User: What is the target?

Model: It is ribonuclease VapC from Pseudomonadota. The site is a surface of helices and loops that offers both hydrophobic side chains and exposed backbone.

User: Here is the target sequence: MKVVLDTNVLSELVKPTPNASVSQMILDAPVGSLFASEVTRYELRYGALMHPRPEHLWARIQALILPIPTWLNVTAEISERTAVIAAALDRRGLPIGAIDPFIAATALVLGCPVVTRNVRHFEIIDGLQVIDWHLER

And here is the starting design, a 94-residue minibinder: MYEYYDEFLEKYEKIKDLSAEAEDLFVKLFRAHILAKGRRKFYEGAKKDKDASGKEIADLLSAYEFYKDKFIKFLEKNKEKVKELEEIVKKNFN

In silico complex, binder last:
């Protein structure tokens, strides 16, 4: 089963000891099943640049996060779907920020679930399956 | 940072008969290494909170040893075809 990993799930990997459920799900995942959007790479890089020790955190991200998923470009199809999602949510008064619609659109275009801790942001998007690996046993 | 992973992918692409199994075993060993051992250089000397991290670390190390053993056994069964991959394992997974 393919999945798109949200930034908050991947961020688990830079902790001294990652969450046990997240670690197990990564270990057991089939080859070629773990995906992340390049917008998540943007978020990780930006977060490192804003950190008190930017180079130290970025080195951890490069060693511990970047090698895990297959990284997906934001295509024209994903950009179009992102705009549709974001506009629909804005009209409902339920905006989820600038980035989460890109992650949702990526999962929808791939036809797979998003894995996230921020379930409330993604569960309101029609047709999107949402998984929280921190809650798996 | 993991140049041996790129080296593995290059050499693995040339071994079509074994590519799917070799890739699966290597990727799982690679993930287990990252989760268990590759992180040590970023957190060495701090090993606090030994109650929770002790068991979690032991479980991760067991997974690493398990996948390492599986990959080594695969290489031994197929050694004529996978000689270059065995060198990568010896060099990067102790």
């Amino acid at each position: 089963m393919k999945v798109v990993l949200d930034t908050n799930v991947l961020s688990e990997l830079v902790k001294p000891t990652p969450n046990a459920s997240v670690s197990q799900m990564i270990l057991d995942a089939p080859v070629g099943s773990l995906f992340a959007s390049e917008v998540t790479r943007y978020e990780l890089r930006y977060g490192a640049l804003m950190h008190p020790r930017p180079e130290h955190l970025w080195a951890r991200i490069q060693a511990l996060i970047l090698p895990i998923p297959t990284w997906l470009n934001v295509t024209a199809e994903i950009s179009e779907r992102t705009a549709v999602i974001a506009a629909a949510l804005d009209r409902r008064g339920l905006p989820i920020g600038a980035i989460d619609p890109f992650i949702a659109a990526t999962a929808l275009v791939l036809g797979c679930p998003v894995v996230t801790r921020n379930v409330r942001h993604f569960e309101i998007i029609d047709g999107l399956q949402v998984i929280d690996w921190h809650l798996e046993r | 940072m993991y140049e041996y992973y790129d080296e593995f992918l290059e050499k693995y692409e040339k071994i079509k008969d074994l590519s799917a199994e070799a890739e699966d075993l290597f990727v799982k060993l690679f993930r287990a290494h990252i989760l268990a051992k590759g992180r040590r250089k970023f957190y060495e000397g701090a090993k606090k909170d030994k109650d929770a991290s002790g068991k979690e670390i032991a479980d991760l190390l067991s997974a690493y040893e398990f996948y390492k053993d599986k990959f080594i056994k695969f290489l031994e069964k197929n050694k004529e075809k996978v000689k270059e991959l065995e060198e990568i394992v010896k060099k990067n997974f102790n």

How do they meet?

Model: Mostly through the binder's second helix, which lies against target residues including L27, V31, L64 and P67. Its R31 and R39 hydrogen-bond to the target backbone. All structures and outcomes here are computed predictions, not laboratory measurements. Each variant is made from, and compared with, the incumbent, meaning the best design so far. Substitutions are always in the binder.

User: Does the D24→Y + R31→L variant bind less well than the starting design?

Model: Yes, it is predicted to bind far less well. In the second helix, D24 rests against target V31, while R31 hydrogen-bonds to the backbone of target I26 and A29. A leucine side chain cannot make those bonds, but the variant has no reliable modelled placement, and neither substitution can be blamed alone. Both are dropped.

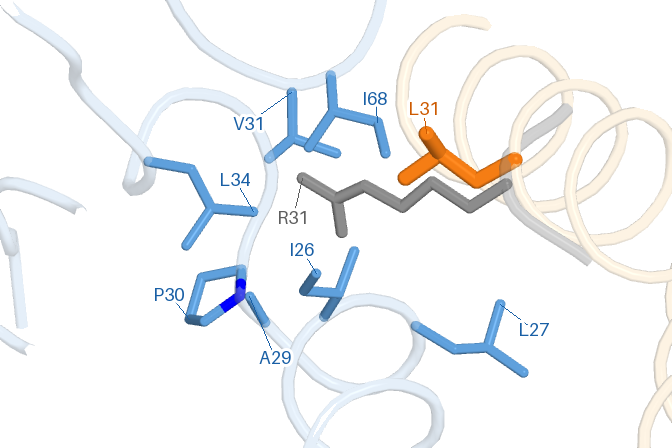
R31→L is shown near target I26, A29 and V31, with the old side chain gray, the new one orange and target residues blue. These views use one predicted model apiece and draw its polar contacts as dashes; some don't hold up in repeat predictions, and the text doesn't count them.

User: Is L35→Y a gain, a loss or neutral for binding?

Model: A predicted loss. L35, midway along the second helix, sits against target S23 and L27. With tyrosine, the binder's position becomes uncertain, perhaps because the ring is too bulky there. Leucine stays.

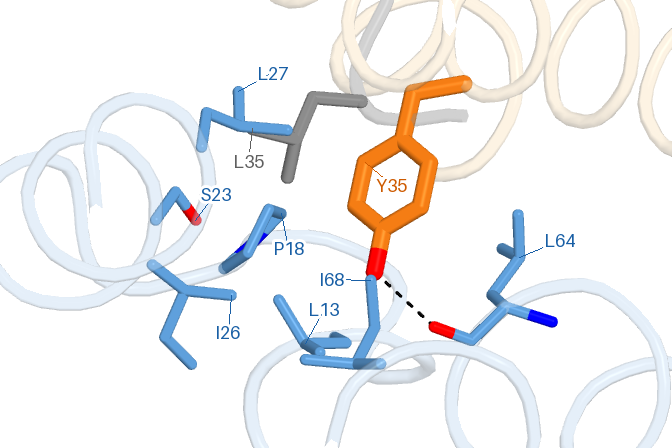
L35→Y is shown with target S23, L27 and L64.

User: Is the binder improved by Y12→L?

Model: It appears so; predicted binding improves. Neither residue at this first-helix position keeps in contact with the target, so the interface does not explain the gain. Leucine favors helices and might help the binder's own fold. This variant becomes the incumbent.

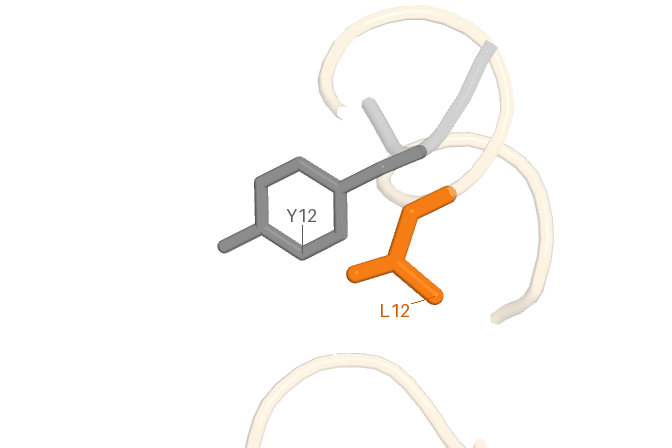
Y12→L is shown with no target residue close enough to draw.

User: Does L35→R + G38→A bind less well than the incumbent?

Model: Yes, far less well in the prediction, and both are discarded. L35 contacts target S23 and L27, and G38, a turn along, grazes target L64. The variant finds no convincing docking arrangement. A charge in hydrophobic surroundings could be responsible, as could an added methyl where space is tight.

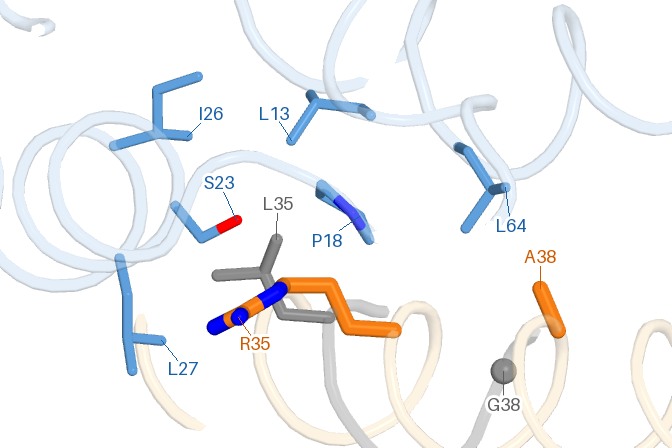
L35→R + G38→A is shown with target S23, L27 and L64.

User: How would you label K70→L: gain, loss or neutral?

Model: A large predicted gain. K70, in the third helix, has no lasting target contact, whereas leucine settles against target L27, plausibly extending the hydrophobic interface. The binder also shifts. Its D24 gains a hydrogen bond to the backbone of target V31, and its R31 and R39 reach target I68 and V14 respectively, while its M1 and Y2 leave target A63. L70 joins L12 in the incumbent.

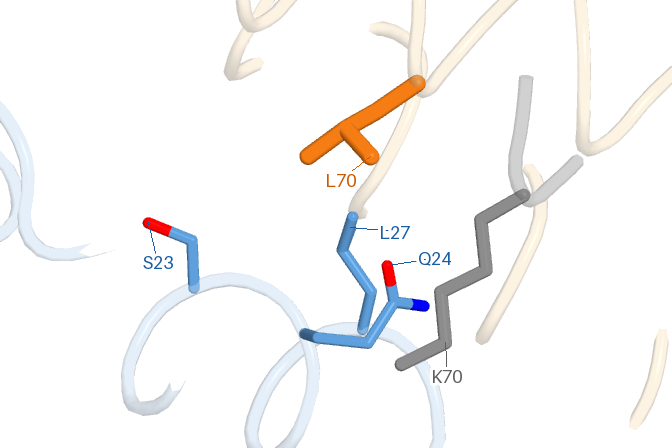
K70→L is shown near target S23, Q24 and L27, with the old binder laid onto the new pose.

User: Does E23→I improve the binder?

Model: It appears not; predicted binding is about the same. Glutamate and isoleucine at this second-helix position both just brush target V31, so the added hydrophobicity probably has little to work with. E23 stays.

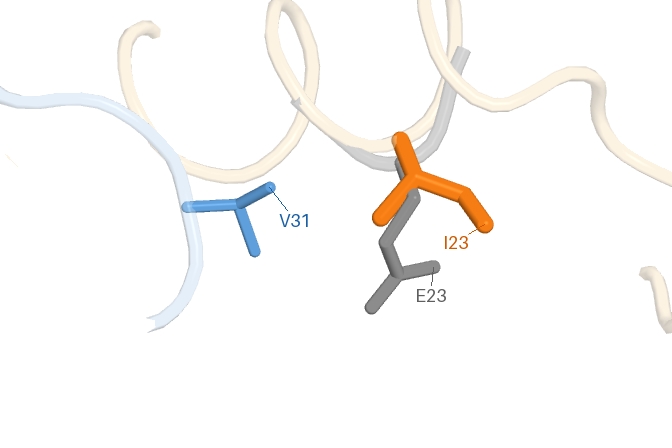
E23→I is shown beside target V31.

User: Does D24→S bind less well than the incumbent?

Model: Yes, it is expected to bind less well. D24 lies against target V31 and hydrogen-bonds to its backbone, while serine only skims that residue. The shorter side chain seems unable to hold this edge of the interface, and D24 is retained.

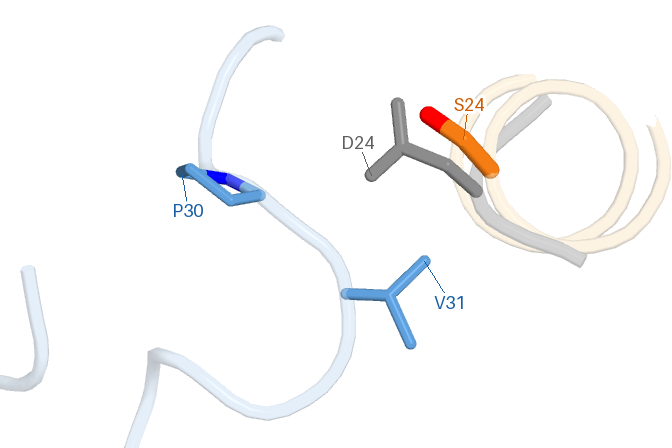
D24→S is shown with target P30 and V31.

User: Gain, loss or neutral for A63→S + F93→L?

Model: A predicted loss, so neither is kept. Both lie in the third helix. Binder A63 rests on target P18, and serine instead hydrogen-bonds to the backbone of target P16. Position 93 has no steady target contact with either residue. The new bond may not repay the lost packing, or F93→L may disturb the fold.

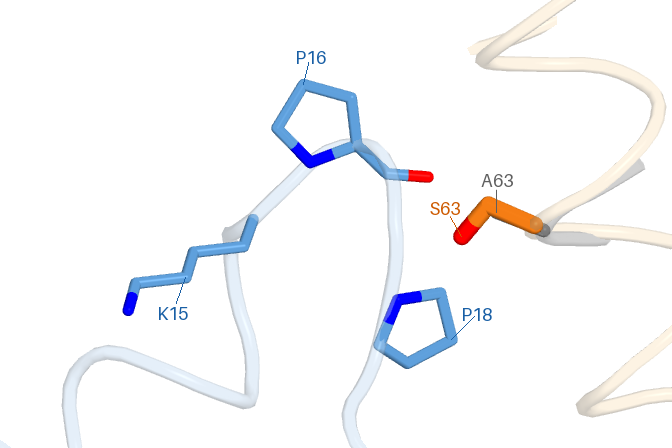
A63→S is shown with target K15, P16 and P18.

User: Is the binder improved by D24→S + A63→S?

Model: It appears not; predicted binding worsens sharply. S24 loses the bond to target V31, and S63 only grazes target K15, P16 and P18. A new bond from binder K28 to the backbone of target D28 does not compensate. The drop exceeds that for D24→S alone, suggesting that S63 adds a cost in this setting. The incumbent stands.

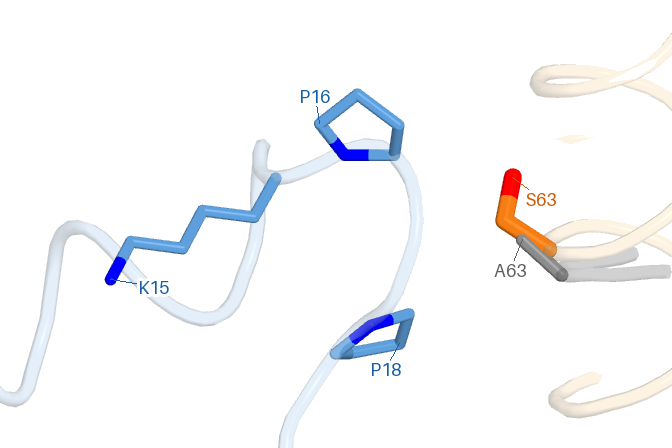
A63→S is shown beside target K15, P16 and P18.

User: Does D24→N + F30→W bind less well than the incumbent?

Model: Yes, less well by prediction, and both are dropped. Asparagine preserves the contacts with target V31, and tryptophan, in the second helix, lies on target P67 as phenylalanine does. Contacts even appear elsewhere, including a bond from binder R31 to the backbone of target P30, so the contacts leave this loss unexplained.

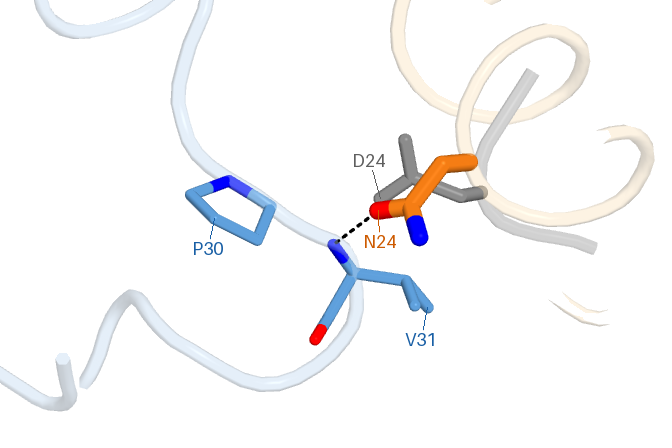
D24→N is shown with target P30 and V31.

User: What label does R40→S get: gain, loss or neutral?

Model: A large predicted loss. Neither side chain at this second-helix position steadily touches the target, yet the binder shifts. Its D24 loses the bond to target V31, its R31 and R39 leave target I68 and V14, and its Y2 returns to target A63. R40 may support the incumbent's orientation indirectly, and it stays.

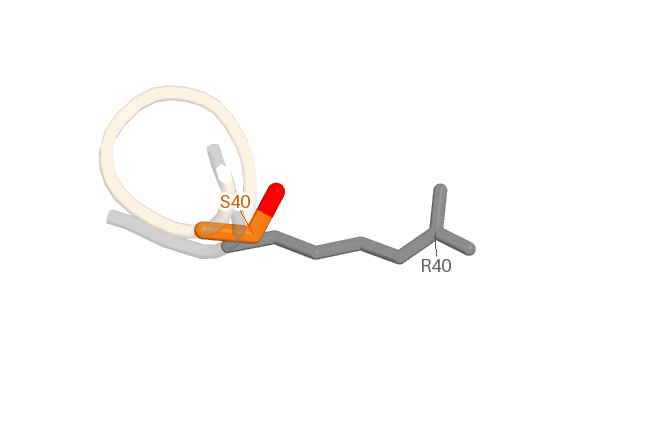
R40→S is shown with no target residue within drawing range.

User: Is R31→K + D49→E an improvement?

Model: It appears not; computed binding is far worse. Lysine keeps the backbone bonds to target I26 and A29 but loses target I68. In the binder's loop, D49 forms a salt bridge with target R53, which glutamate fails to keep. The binder shifts, and its D24 loses the bond to target V31. Both charges are preserved, so shape or reach probably matters at one or both positions. Neither substitution is kept.

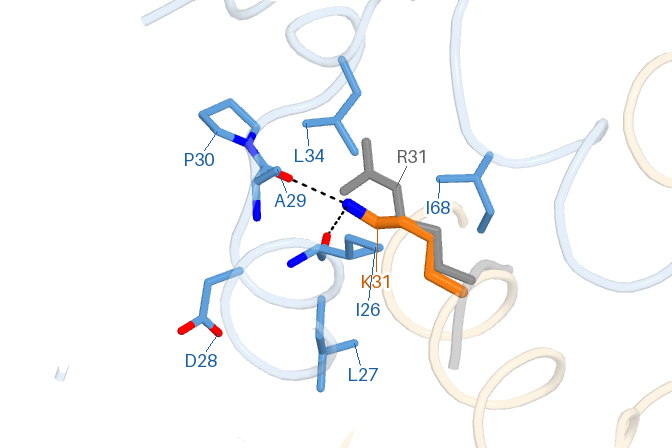
R31→K is shown with target I26, L27, A29 and I68.

User: Does A32→L + Y67→L bind less well than the incumbent?

Model: Yes, predicted binding is much weaker, and no dependable placement emerges. In the incumbent, second-helix A32 lightly touches target L27, while third-helix Y67 lies against target P18 and S23 and hydrogen-bonds to the latter. Crowding at 32 or losing the ring and hydroxyl at 67 could each do harm. Both substitutions are set aside.

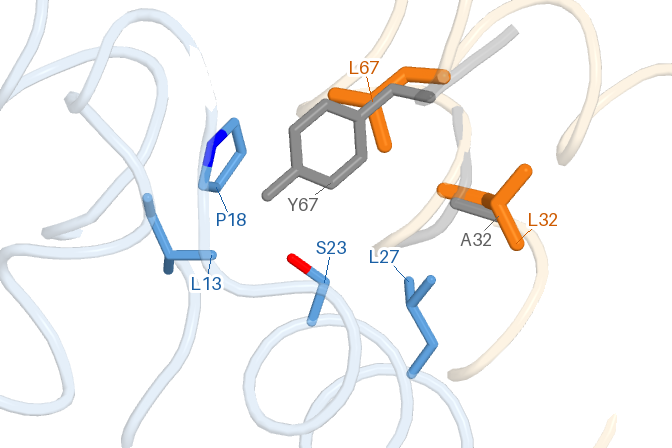
A32→L + Y67→L is shown with target L13, P18, S23 and L27.

User: Is V27→I a gain, a loss or neutral?

Model: Neutral, as modelled. Both side chains reach target V31 from the second helix, and binder K28 gains a bond to the backbone of target D28. The extra carbon seems tolerated without benefit, so V27 remains.

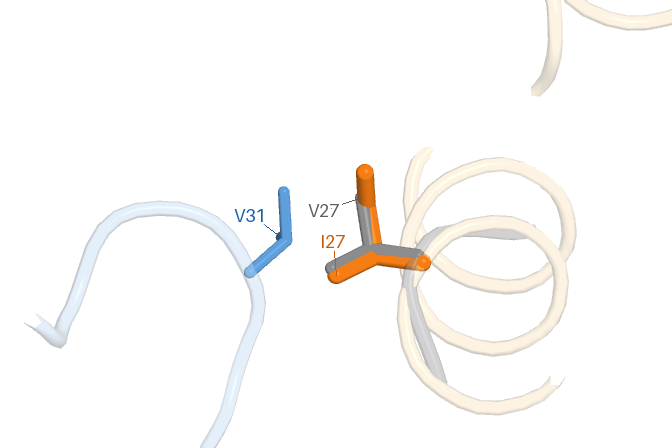
V27→I is shown beside target V31.

User: Is the binder improved by R31→I + D49→T?

Model: It appears not; predicted binding falls steeply. Isoleucine still touches target L27 and I68 but cannot bond to the backbone of target I26 and A29. Threonine gives up the salt bridge to target R53, and binder D24 loses its bond to target V31. These polar losses probably matter, though their shares cannot be separated. The incumbent is unchanged.

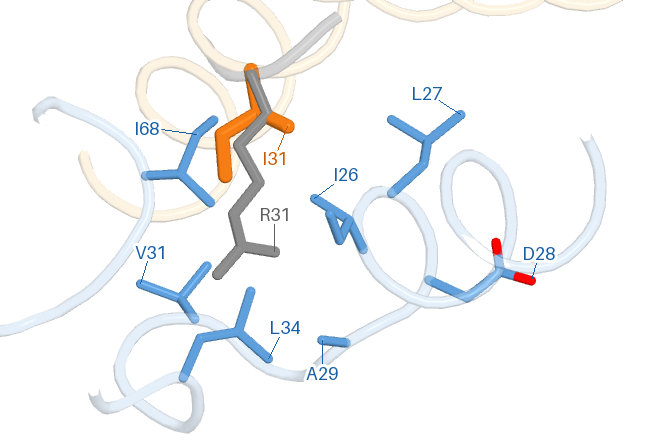
R31→I is shown with target I26, L27, A29 and I68.

User: Does R39→S + A63→S bind less well than the incumbent?

Model: No, it is predicted to bind better, and it becomes the incumbent. R39 bonds to the backbone of target L13 and K15, whereas S39 merely brushes target L64. Binder position 63 trades packing on target P18 for a backbone-to-backbone bond with target P16. Binder K28, R31 and D49 gain hydrogen bonds to target D28, L27 and H56 respectively, while binder F42 leaves target L64 and binder Y67 leaves target S23.

Since A63→S also appears in two losing variants, it does not look helpful in itself. Removing the long arginine may let the target loop settle against the third helix, but R39→S is not tested alone, so the credit belongs to the pair.

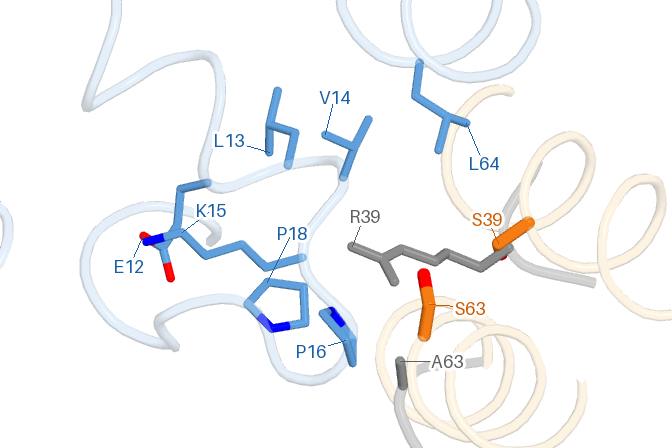
R39→S + A63→S is shown with target L13, K15, P16, P18 and L64.

User: Gain, loss or neutral for G38→D?

Model: A predicted loss. Glycine scarcely meets target L64. Aspartate reaches target A63, and binder A32 gains contact with target L27, but binder F30 and I34 both lose target P67. A larger, charged residue probably fits poorly against this nonpolar patch. G38 stays.

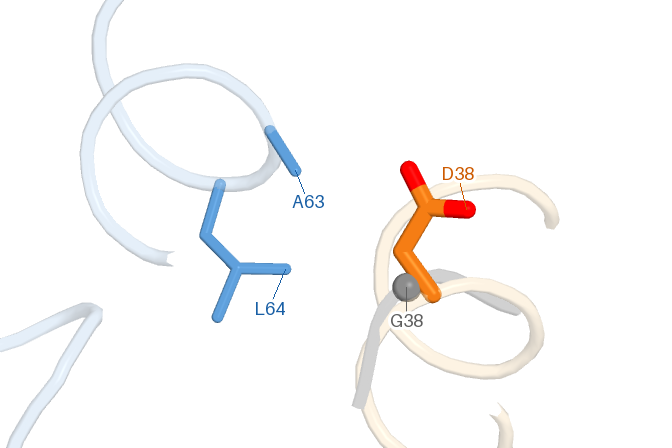
G38→D is shown with target A63 and L64.

User: Does K37→Y improve the binder?

Model: It appears not; predicted binding hardly changes. Neither residue at this second-helix position holds a target contact, and binder L35 loses its contact with target L64 at no evident cost. K37 is retained.

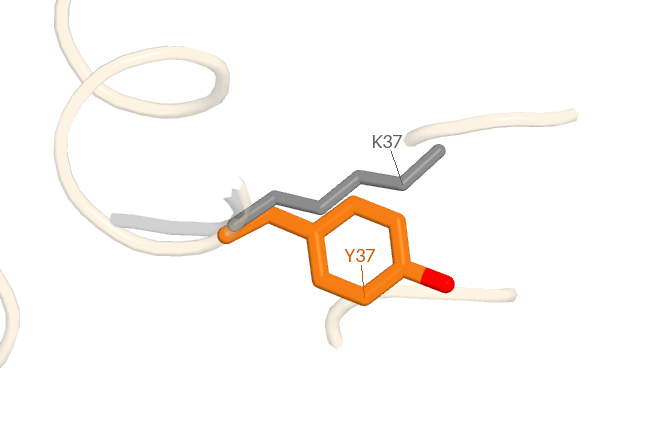
K37→Y is shown with no target residue near enough to draw.

User: Which design is best overall?

Model: The one carrying Y12→L + R39→S + A63→S + K70→L. It is predicted to bind far better than the start, with a confidently modelled interface.

Its sequence is: MYEYYDEFLEKLEKIKDLSAEAEDLFVKLFRAHILAKGSRKFYEGAKKDKDASGKEIADLLSSYEFYKDLFIKFLEKNKEKVKELEEIVKKNFN

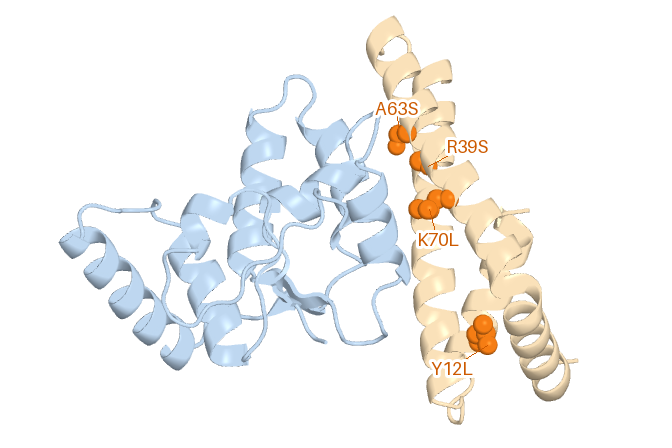
The whole final complex is shown with the target pale blue, the binder pale orange and the side chains that differ from the start as orange spheres.

User: What does this target want from a binder?

Model: The predictions favor hydrophobic cover for target L27, supplied by binder L70 and F74, with leucine at 70 the clearest single gain. Along the binder's second helix, nonpolar side chains suit the surface: V27 meets target V31, F30 and I34 meet target P67, L35 meets target L64, and F42 lies on target A59, R60 and A63. The binder's aromatic F66 and Y67 cover target P18.

They also favor polar groups with the right reach. Binder D24 bonds to the backbone of target V31, binder R31 to that of target I26, L27 and A29, and binder D49 and E56 pair with target R53. The support for R31, D49 and Y67 comes from paired substitutions, and serines at 39 and 63 are likewise favored as a pair.

The predictions argue against tyrosine at binder position 35, aspartate at 38 and serine at 24, and against assuming that a swap of like charges is harmless. Residues without steady target contacts deserve care too, since the models prefer leucine to tyrosine at 12 and strongly prefer arginine to serine at 40.